# Fitting a nanobody to a helical face of VapC

This site on the tRNA(fMet)-specific endonuclease VapC poses a mixed chemical problem. It is a mostly helical patch of leucines and aromatics, with arginines on one side and aspartates on another, so a binder has to cover greasy surface while living with both kinds of charge.

Target: MYLVDTNVWLELLLLQERATEVRRFLQSVDADQLTMTEFALNSIGLITSKLRKEEVFEAFISDILEDSAVRRICLSAFDHAYQYVAAERNGLVLVSFDADFDKTDMKRKTPADLLESGFL

Starting nanobody: QVQLVESGGGLVQPGGSLRLSCAASGITILFRDVGWYRQAPGKQRELVARSIFVRKIDYADSVKGRFTISRDNDKSTVYLQMNSLKPEDTAVYYCNIESYSPSSPPGEDSWGQGTQVTVSS

Predicted starting complex, target first:
């Protein structure tokens, strides 16, 4: 079970430098093993709206939340503390590009880490 | 094993409608590009419609406004709604699902066996 952070989703949705890496990771994992927090979902919505890419967000909602087994975790919290607590409380592997998690006892993974490690 | 089973083809009069389905097993279509291609006798296989994950739907110019691709990610099923059918739409229609990202080890896209669509006046 994987908790996928906001920046991983955005890398794919906005076709950033590591979009291919993210796509390969997501294709290698059953959808029911993928989770996100409602905070991450709200952040994706705000960022795509600010960038005037509402079509991308609408497609994301339709494909991922309405028509797949990807899970949502409903918690009221903040940034890194929220993601850290969500992952720890639910026994999830945190998947994030945010190196600030390395300052904690949480062992975050990147999509590249998982593709190379044979977890998949 | 990946298997794609197409259905919904048949004989129809001009102006009629058909809905093609492609049920995928052994693979999920979530995060994958999916599409429909067709091949008429004596012609090369051509793109009809492609649903690029989260981004874009591409249609051949000849079918725009008449055909609609859709997907049900939970059921791993791809659809092609074909309206206002014309004799030139007569072809074998093939489902296509992306097997790997461009950076994966080599693997061909998954293809169905094809389903015949015949539009006769």
């Amino acid at each position: 079970m994987y908790l996928v952070d906001t920046n991983v989703w955005l890398e794919l949705l906005l076709l950033q430098e590591r979009a291919t890496e993210v796509r390969r990771f997501l294709q290698s994992v059953d959808a029911d093993q993928l989770t996100m927090t409602e905070f991450a979902l709200n952040s994706i919505g705000l960022i795509t709206s600010k960038l005037r890419k509402e079509e991308v967000f609408e497609a994301f909602i339709s494909d991922i939340l309405e028509d797949s087994a990807v899970r949502r975790i409903c918690l009221s919290a903040f940034d890194h503390a929220y993601q850290y607590v969500a992952a720890e409380r639910n026994g999830l592997v945190l998947v994030s590009f945010d190196a600030d998690f390395d300052k904690t006892d949480m062992k975050r993974k990147t999509p590249a880490d998982l593709l190379e490690s044979g977890f998949l | 094993q990946v298997q794609l089973v197409e259905s919904g083809g048949g004989l129809v009069q001009p102006g009629g409608s058909l809905r093609l389905s492609c049920a995928a097993s052994g693979i999920t279509i979530l995060f994958r590009d999916v599409g429909w291609y067709r091949q008429a006798p004596g012609k090369q296989r051509e793109l009809v419609a492609r649903s690029i994950f989260v981004r874009k739907i591409d249609y051949a110019d000849s079918v725009k406004g008449r055909f609609t691709i859709s997907r049900d990610n939970d059921k791993s099923t791809v659809y092609l709604q074909m309206n206002s059918l014309k004799p030139e739409d007569t072809a074998v229609y093939y489902c296509n699902i992306e097997s790997y990202s461009p950076s994966s080890p080599p693997g061909e896209d998954s293809w169905g066996q094809g389903t015949q669509v015949t539009v006769s006046s």

Both chains are numbered sequentially, without an antibody numbering scheme. All structures and outcomes here come from computed models of the complex, not from measurements.

At the start, the nanobody's F31, F53 and V54 lie on the hydrophobic patch, while its D33 and E98 form salt bridges with target R23. Every mutation is in the nanobody, and each mutant is compared with the baseline, meaning the best design so far.

## CDR3 and the basic edge

With G107E/D109T, the modelled interface improves, and this becomes the baseline. Neither CDR3 position touches VapC consistently before or after, but the neighbouring P106 gains a backbone hydrogen bond to target R24. Moving a negative charge along the loop may change how it sits, though the two mutations cannot be separated.

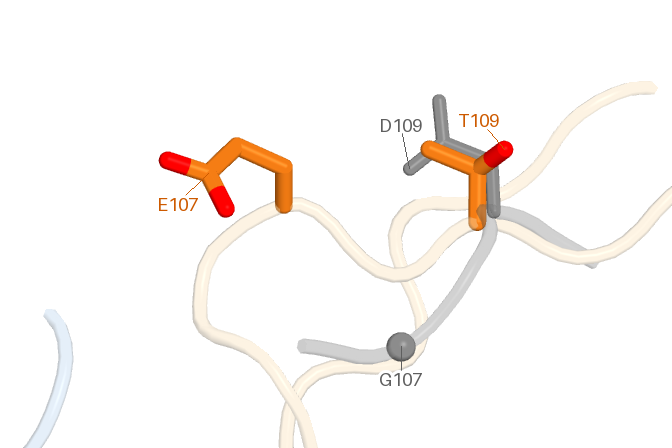
G107E/D109T, with the old binder laid onto the new pose, old side chains gray and new ones orange; target residues, blue in these close-ups, are too distant to appear. Throughout, dashed lines are the polar contacts of just the one model drawn; a bond that most other predictions lack is treated as absent in the text.

## CDR1, CDR2 and the hydrophobic patch

R32Q makes the modelled interface deteriorate sharply and is dropped. In CDR1, R32 lies against target Q27 and hydrogen-bonds to its backbone. Glutamine is shorter and uncharged, but the mutant has no reliable docking arrangement, so the contacts cannot show what goes missing in this background.

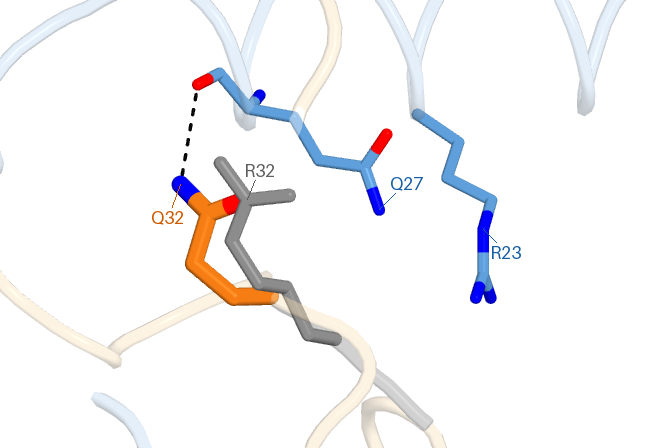
R32Q beside target R23 and Q27.

L30H/F31L/F53Y/Y100D also brings a steep deterioration, with no trustworthy pose. In the baseline, L30 touches target S68, F31 covers target W9, L26, L34 and I64, F53 meets target L12, D63 and I64, and Y100 rests on target R24 and Q27. Altering three aromatic contacts at once plausibly disrupts the packing, but no one mutation can be blamed.

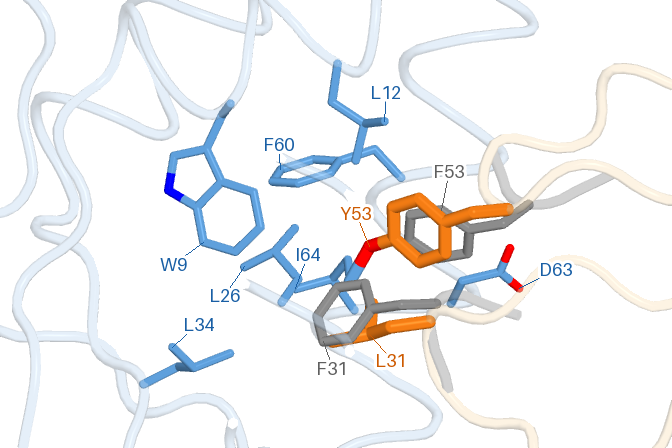
F31L and F53Y among target W9, L12, L26, L34, F60, D63 and I64.

For T28G/R32Q/V54A/P106E, the modelled interface improves, and all four are carried forward. V54 in CDR2 had touched target L13, A59 and F60. The smaller alanine keeps F60 and makes a backbone hydrogen bond to target D63, while F53 now reaches target W9, perhaps because the loop settles differently. Q32 hydrogen-bonds to target Q27, so the cost of R32Q evidently depends on context.

Position 28 makes no stable contact either way. Position 106 loses its bond to target R24, E98 loses salt bridges to target R23 and R24, and F31 trades target I64 for Q27. The gain belongs to the set as a whole.

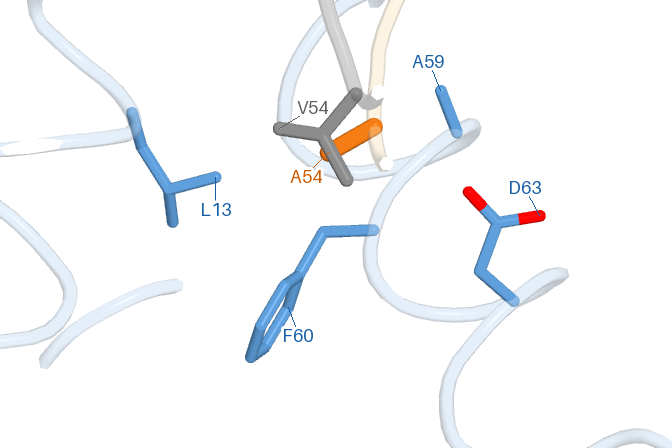
V54A with target L13, A59, F60 and D63.

The modelled interface deteriorates heavily under F31W/D33T/R55A/Y100F, which yields no dependable pose. These mutations enlarge the ring at 31, remove the charge that pairs D33 with target R23, and take the hydroxyl from Y100 beside target R24. They also remove the arginine that hydrogen-bonds to the backbone of target L12 and L13. Any of these could contribute.

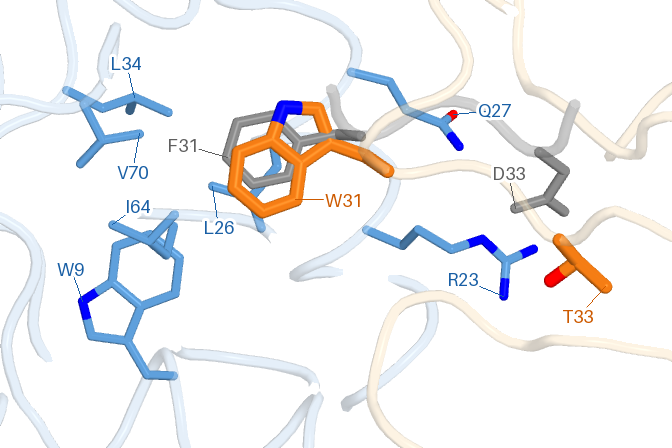
F31W and D33T with target W9, R23, L26, Q27, L34, I64 and V70.

I52V leaves the modelled interface essentially unchanged, so the baseline stays. This CDR2 isoleucine only grazes target D63, and valine grazes target R23 and D63. With so little contact, one carbon fewer probably matters little.

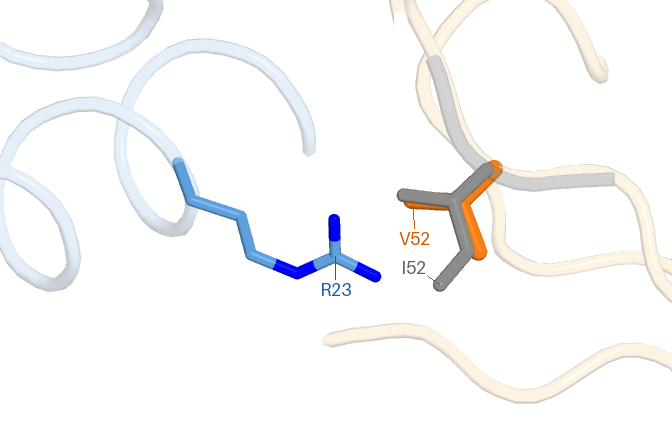
I52V near target R23.

With R55I, the modelled interface deteriorates, and arginine is retained. Isoleucine still touches target L15 and adds L12, but its side chain cannot hydrogen-bond to the backbone of target L12 and L13. F53 also loses target W9, although F31 regains target I64. Despite the surrounding leucines, this spot seems to suit a long side chain with a hydrogen-bonding tip.

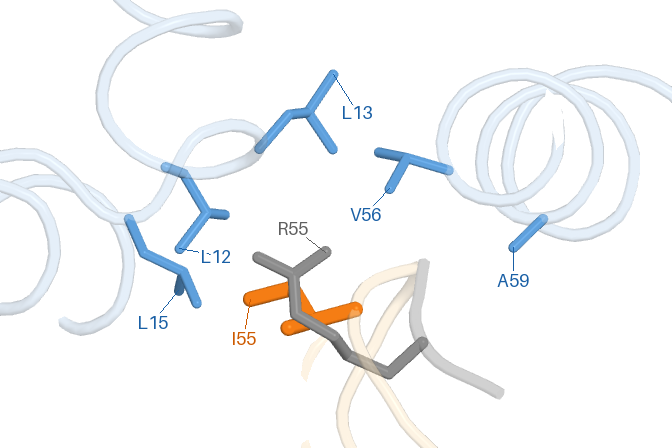
R55I with target L12, L13, L15, V56 and A59.

F53G causes a large deterioration, and the model no longer places the nanobody with confidence. The ring had spanned target W9, L12, F60, D63 and I64. Glycine leaves nothing to cover that surface and may loosen the loop too. As a single mutation, this is direct evidence that the predicted interface depends on F53.

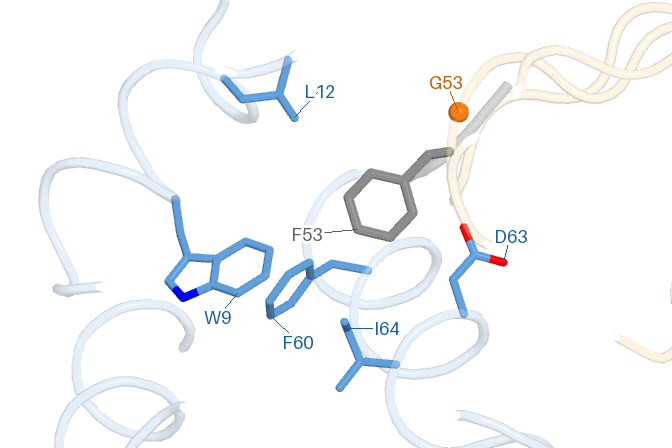
F53G laid onto the earlier design's pose, with target W9, L12, F60, D63 and I64.

## The middle of CDR3

P105G improves the modelled interface greatly and becomes the baseline. Neither residue has a lasting contact with VapC, and F31 and Q32 actually lose some packing against target Q27, so these contacts do not explain the gain. One possibility is that replacing rigid proline with flexible glycine lets CDR3 adopt a more suitable shape.

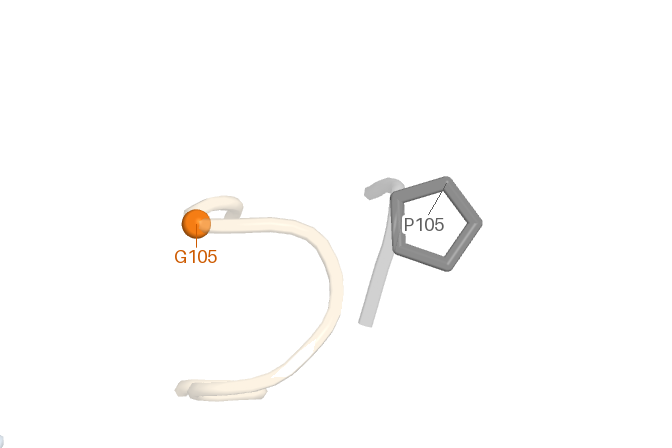
P105G, with the old binder laid onto the new pose and no target residue close enough to draw.

After S101D, the modelled interface is about the same, and the mutation is not kept. Neither serine nor aspartate engages the target steadily, so the added charge appears to have no partner.

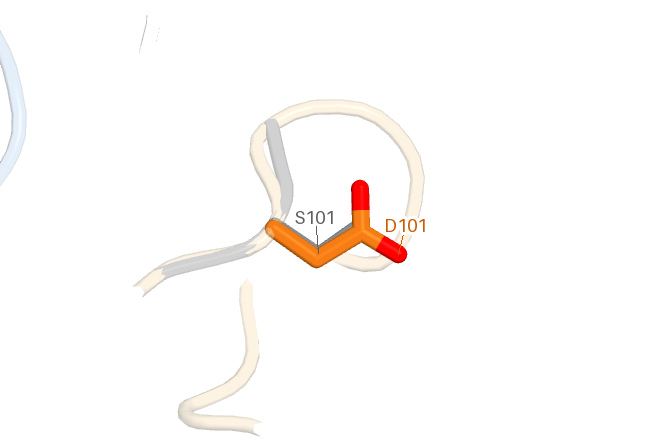
S101D, with no target residue near enough to appear.

## Across the three loops

L30F/D33N makes no appreciable difference to the modelled interface and is set aside. L30 touches target D63, and phenylalanine adds target A31 and A69. Position 33 by now only brushes target Q27, whether charged or neutral. F31 and Q32 regain packing on Q27, and framework D74 is no longer close to the like-charged target D67. These apparently helpful changes bring no net benefit.

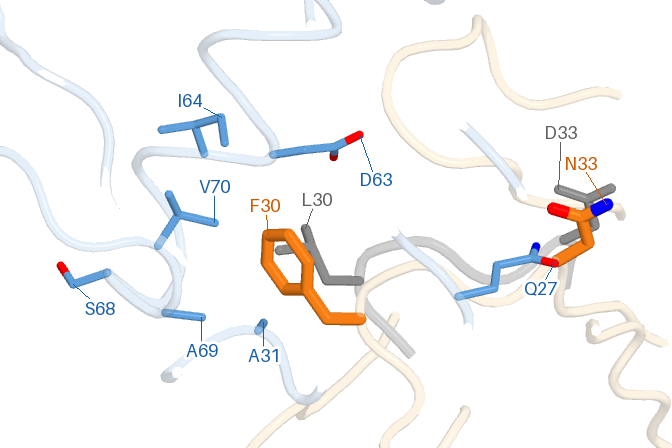
L30F/D33N with target Q27, A31, D63, I64, S68, A69 and V70.

With L30E/D33G/F53D/A54Q, the modelled interface deteriorates drastically and no credible pose remains. Two acids replace hydrophobic residues that touched target D63, inviting repulsion, and the F53 ring is gone again. Glutamine may also crowd the spot where A54 meets target F60, while D33 had little contact to lose. The individual costs are unknown.

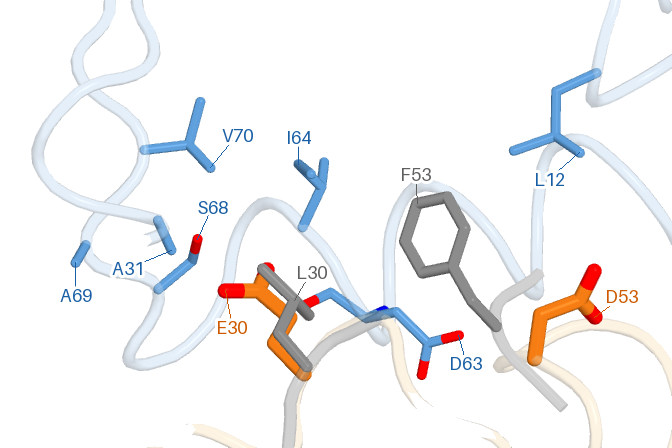
F53D and L30E laid onto the earlier design's pose, with target L12, A31, D63, I64, S68, A69 and V70.

F31I/Q32S produces a major deterioration. F31 contacts target W9, L26, A31, L34 and I64, with a backbone hydrogen bond to target Q27, whereas isoleucine keeps only L26. Position 32 merely skims Q27 before and after, making the lost ring the likelier cause.

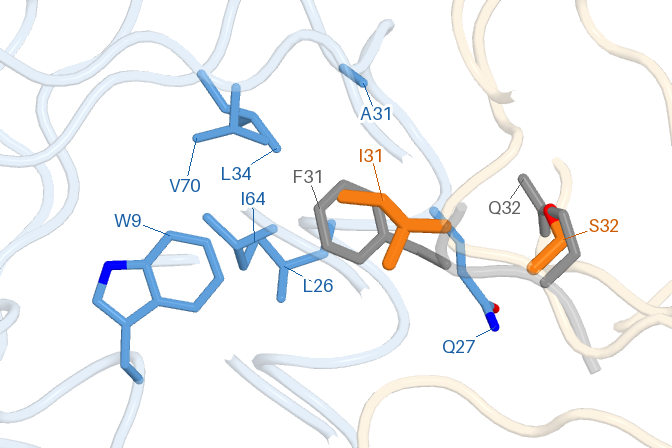
F31I/Q32S with target W9, L26, Q27, A31, L34, I64 and V70.

The modelled interface deteriorates badly with F31V/R55G too. Valine preserves the backbone bond to target Q27 but packs only against target L26. Glycine gives up the arginine's hydrogen bonds and leucine contacts, scarcely reaching target A59. F53 also loses target W9, and A54 loses target F60, suggesting that the damage spreads through CDR2.

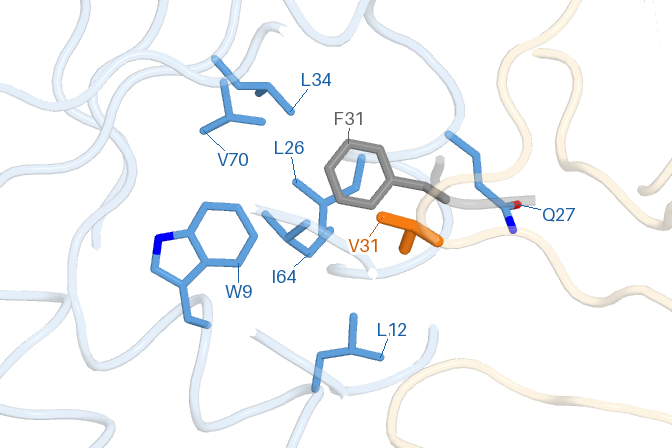
F31V with target W9, L12, L26, Q27, L34, I64 and V70.

Y100G/E107S makes the modelled interface deteriorate steeply. In this baseline, Y100 rests on target R24 and L115 and bonds through its backbone to target Q27, while E107 forms salt bridges with target R23 and R24. Glycine and serine leave only glancing contacts. D33 recovers its bridge to R23 and CDR1 gains contacts with Q27, but these apparently cannot compensate.

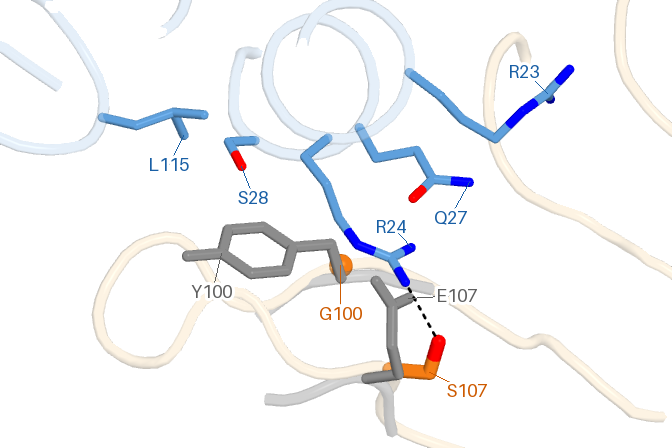
Y100G/E107S with target R23, R24, Q27, S28 and L115.

## The whole interface

The best design carries T28G/R32Q/V54A/P105G/P106E/G107E/D109T. Its modelled interface is much improved over the start, though predicted with only moderate confidence.

Final nanobody: QVQLVESGGGLVQPGGSLRLSCAASGIGILFQDVGWYRQAPGKQRELVARSIFARKIDYADSVKGRFTISRDNDKSTVYLQMNSLKPEDTAVYYCNIESYSPSSGEEETSWGQGTQVTVSS

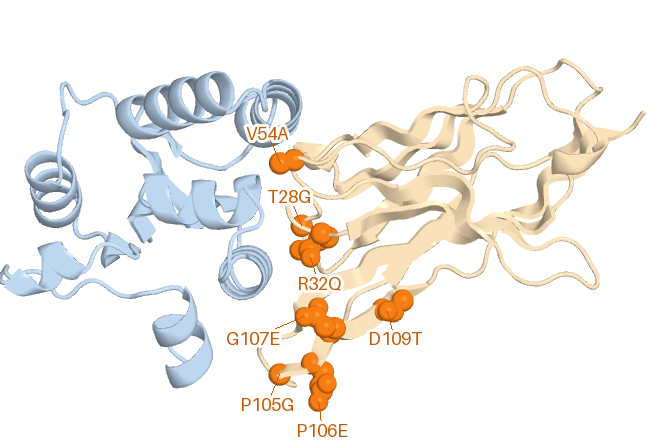
The final complex, with the target pale blue, the binder pale orange and side chains that differ from the start as orange spheres.

The predictions favor phenylalanines at binder positions 31 and 53, covering the target patch around W9, L26, F60 and I64. The evidence is most direct for F53, since F31 only changes alongside other residues. They also favor arginine at 55 to bond with the backbone of target L12 and L13, and they accommodate a small alanine at 54. On the basic edge, Y100 and E107 are supported as a pair against target R23 and R24, with glycine preferred to proline at 105.

Avoid shrinking the contacting aromatics, making position 55 purely hydrophobic, or placing acids on the hydrophobic patch beside target D63. Extra bulk at 30 with a neutral 33, a trimmed 52 and an acid at 101 offer no predicted gain.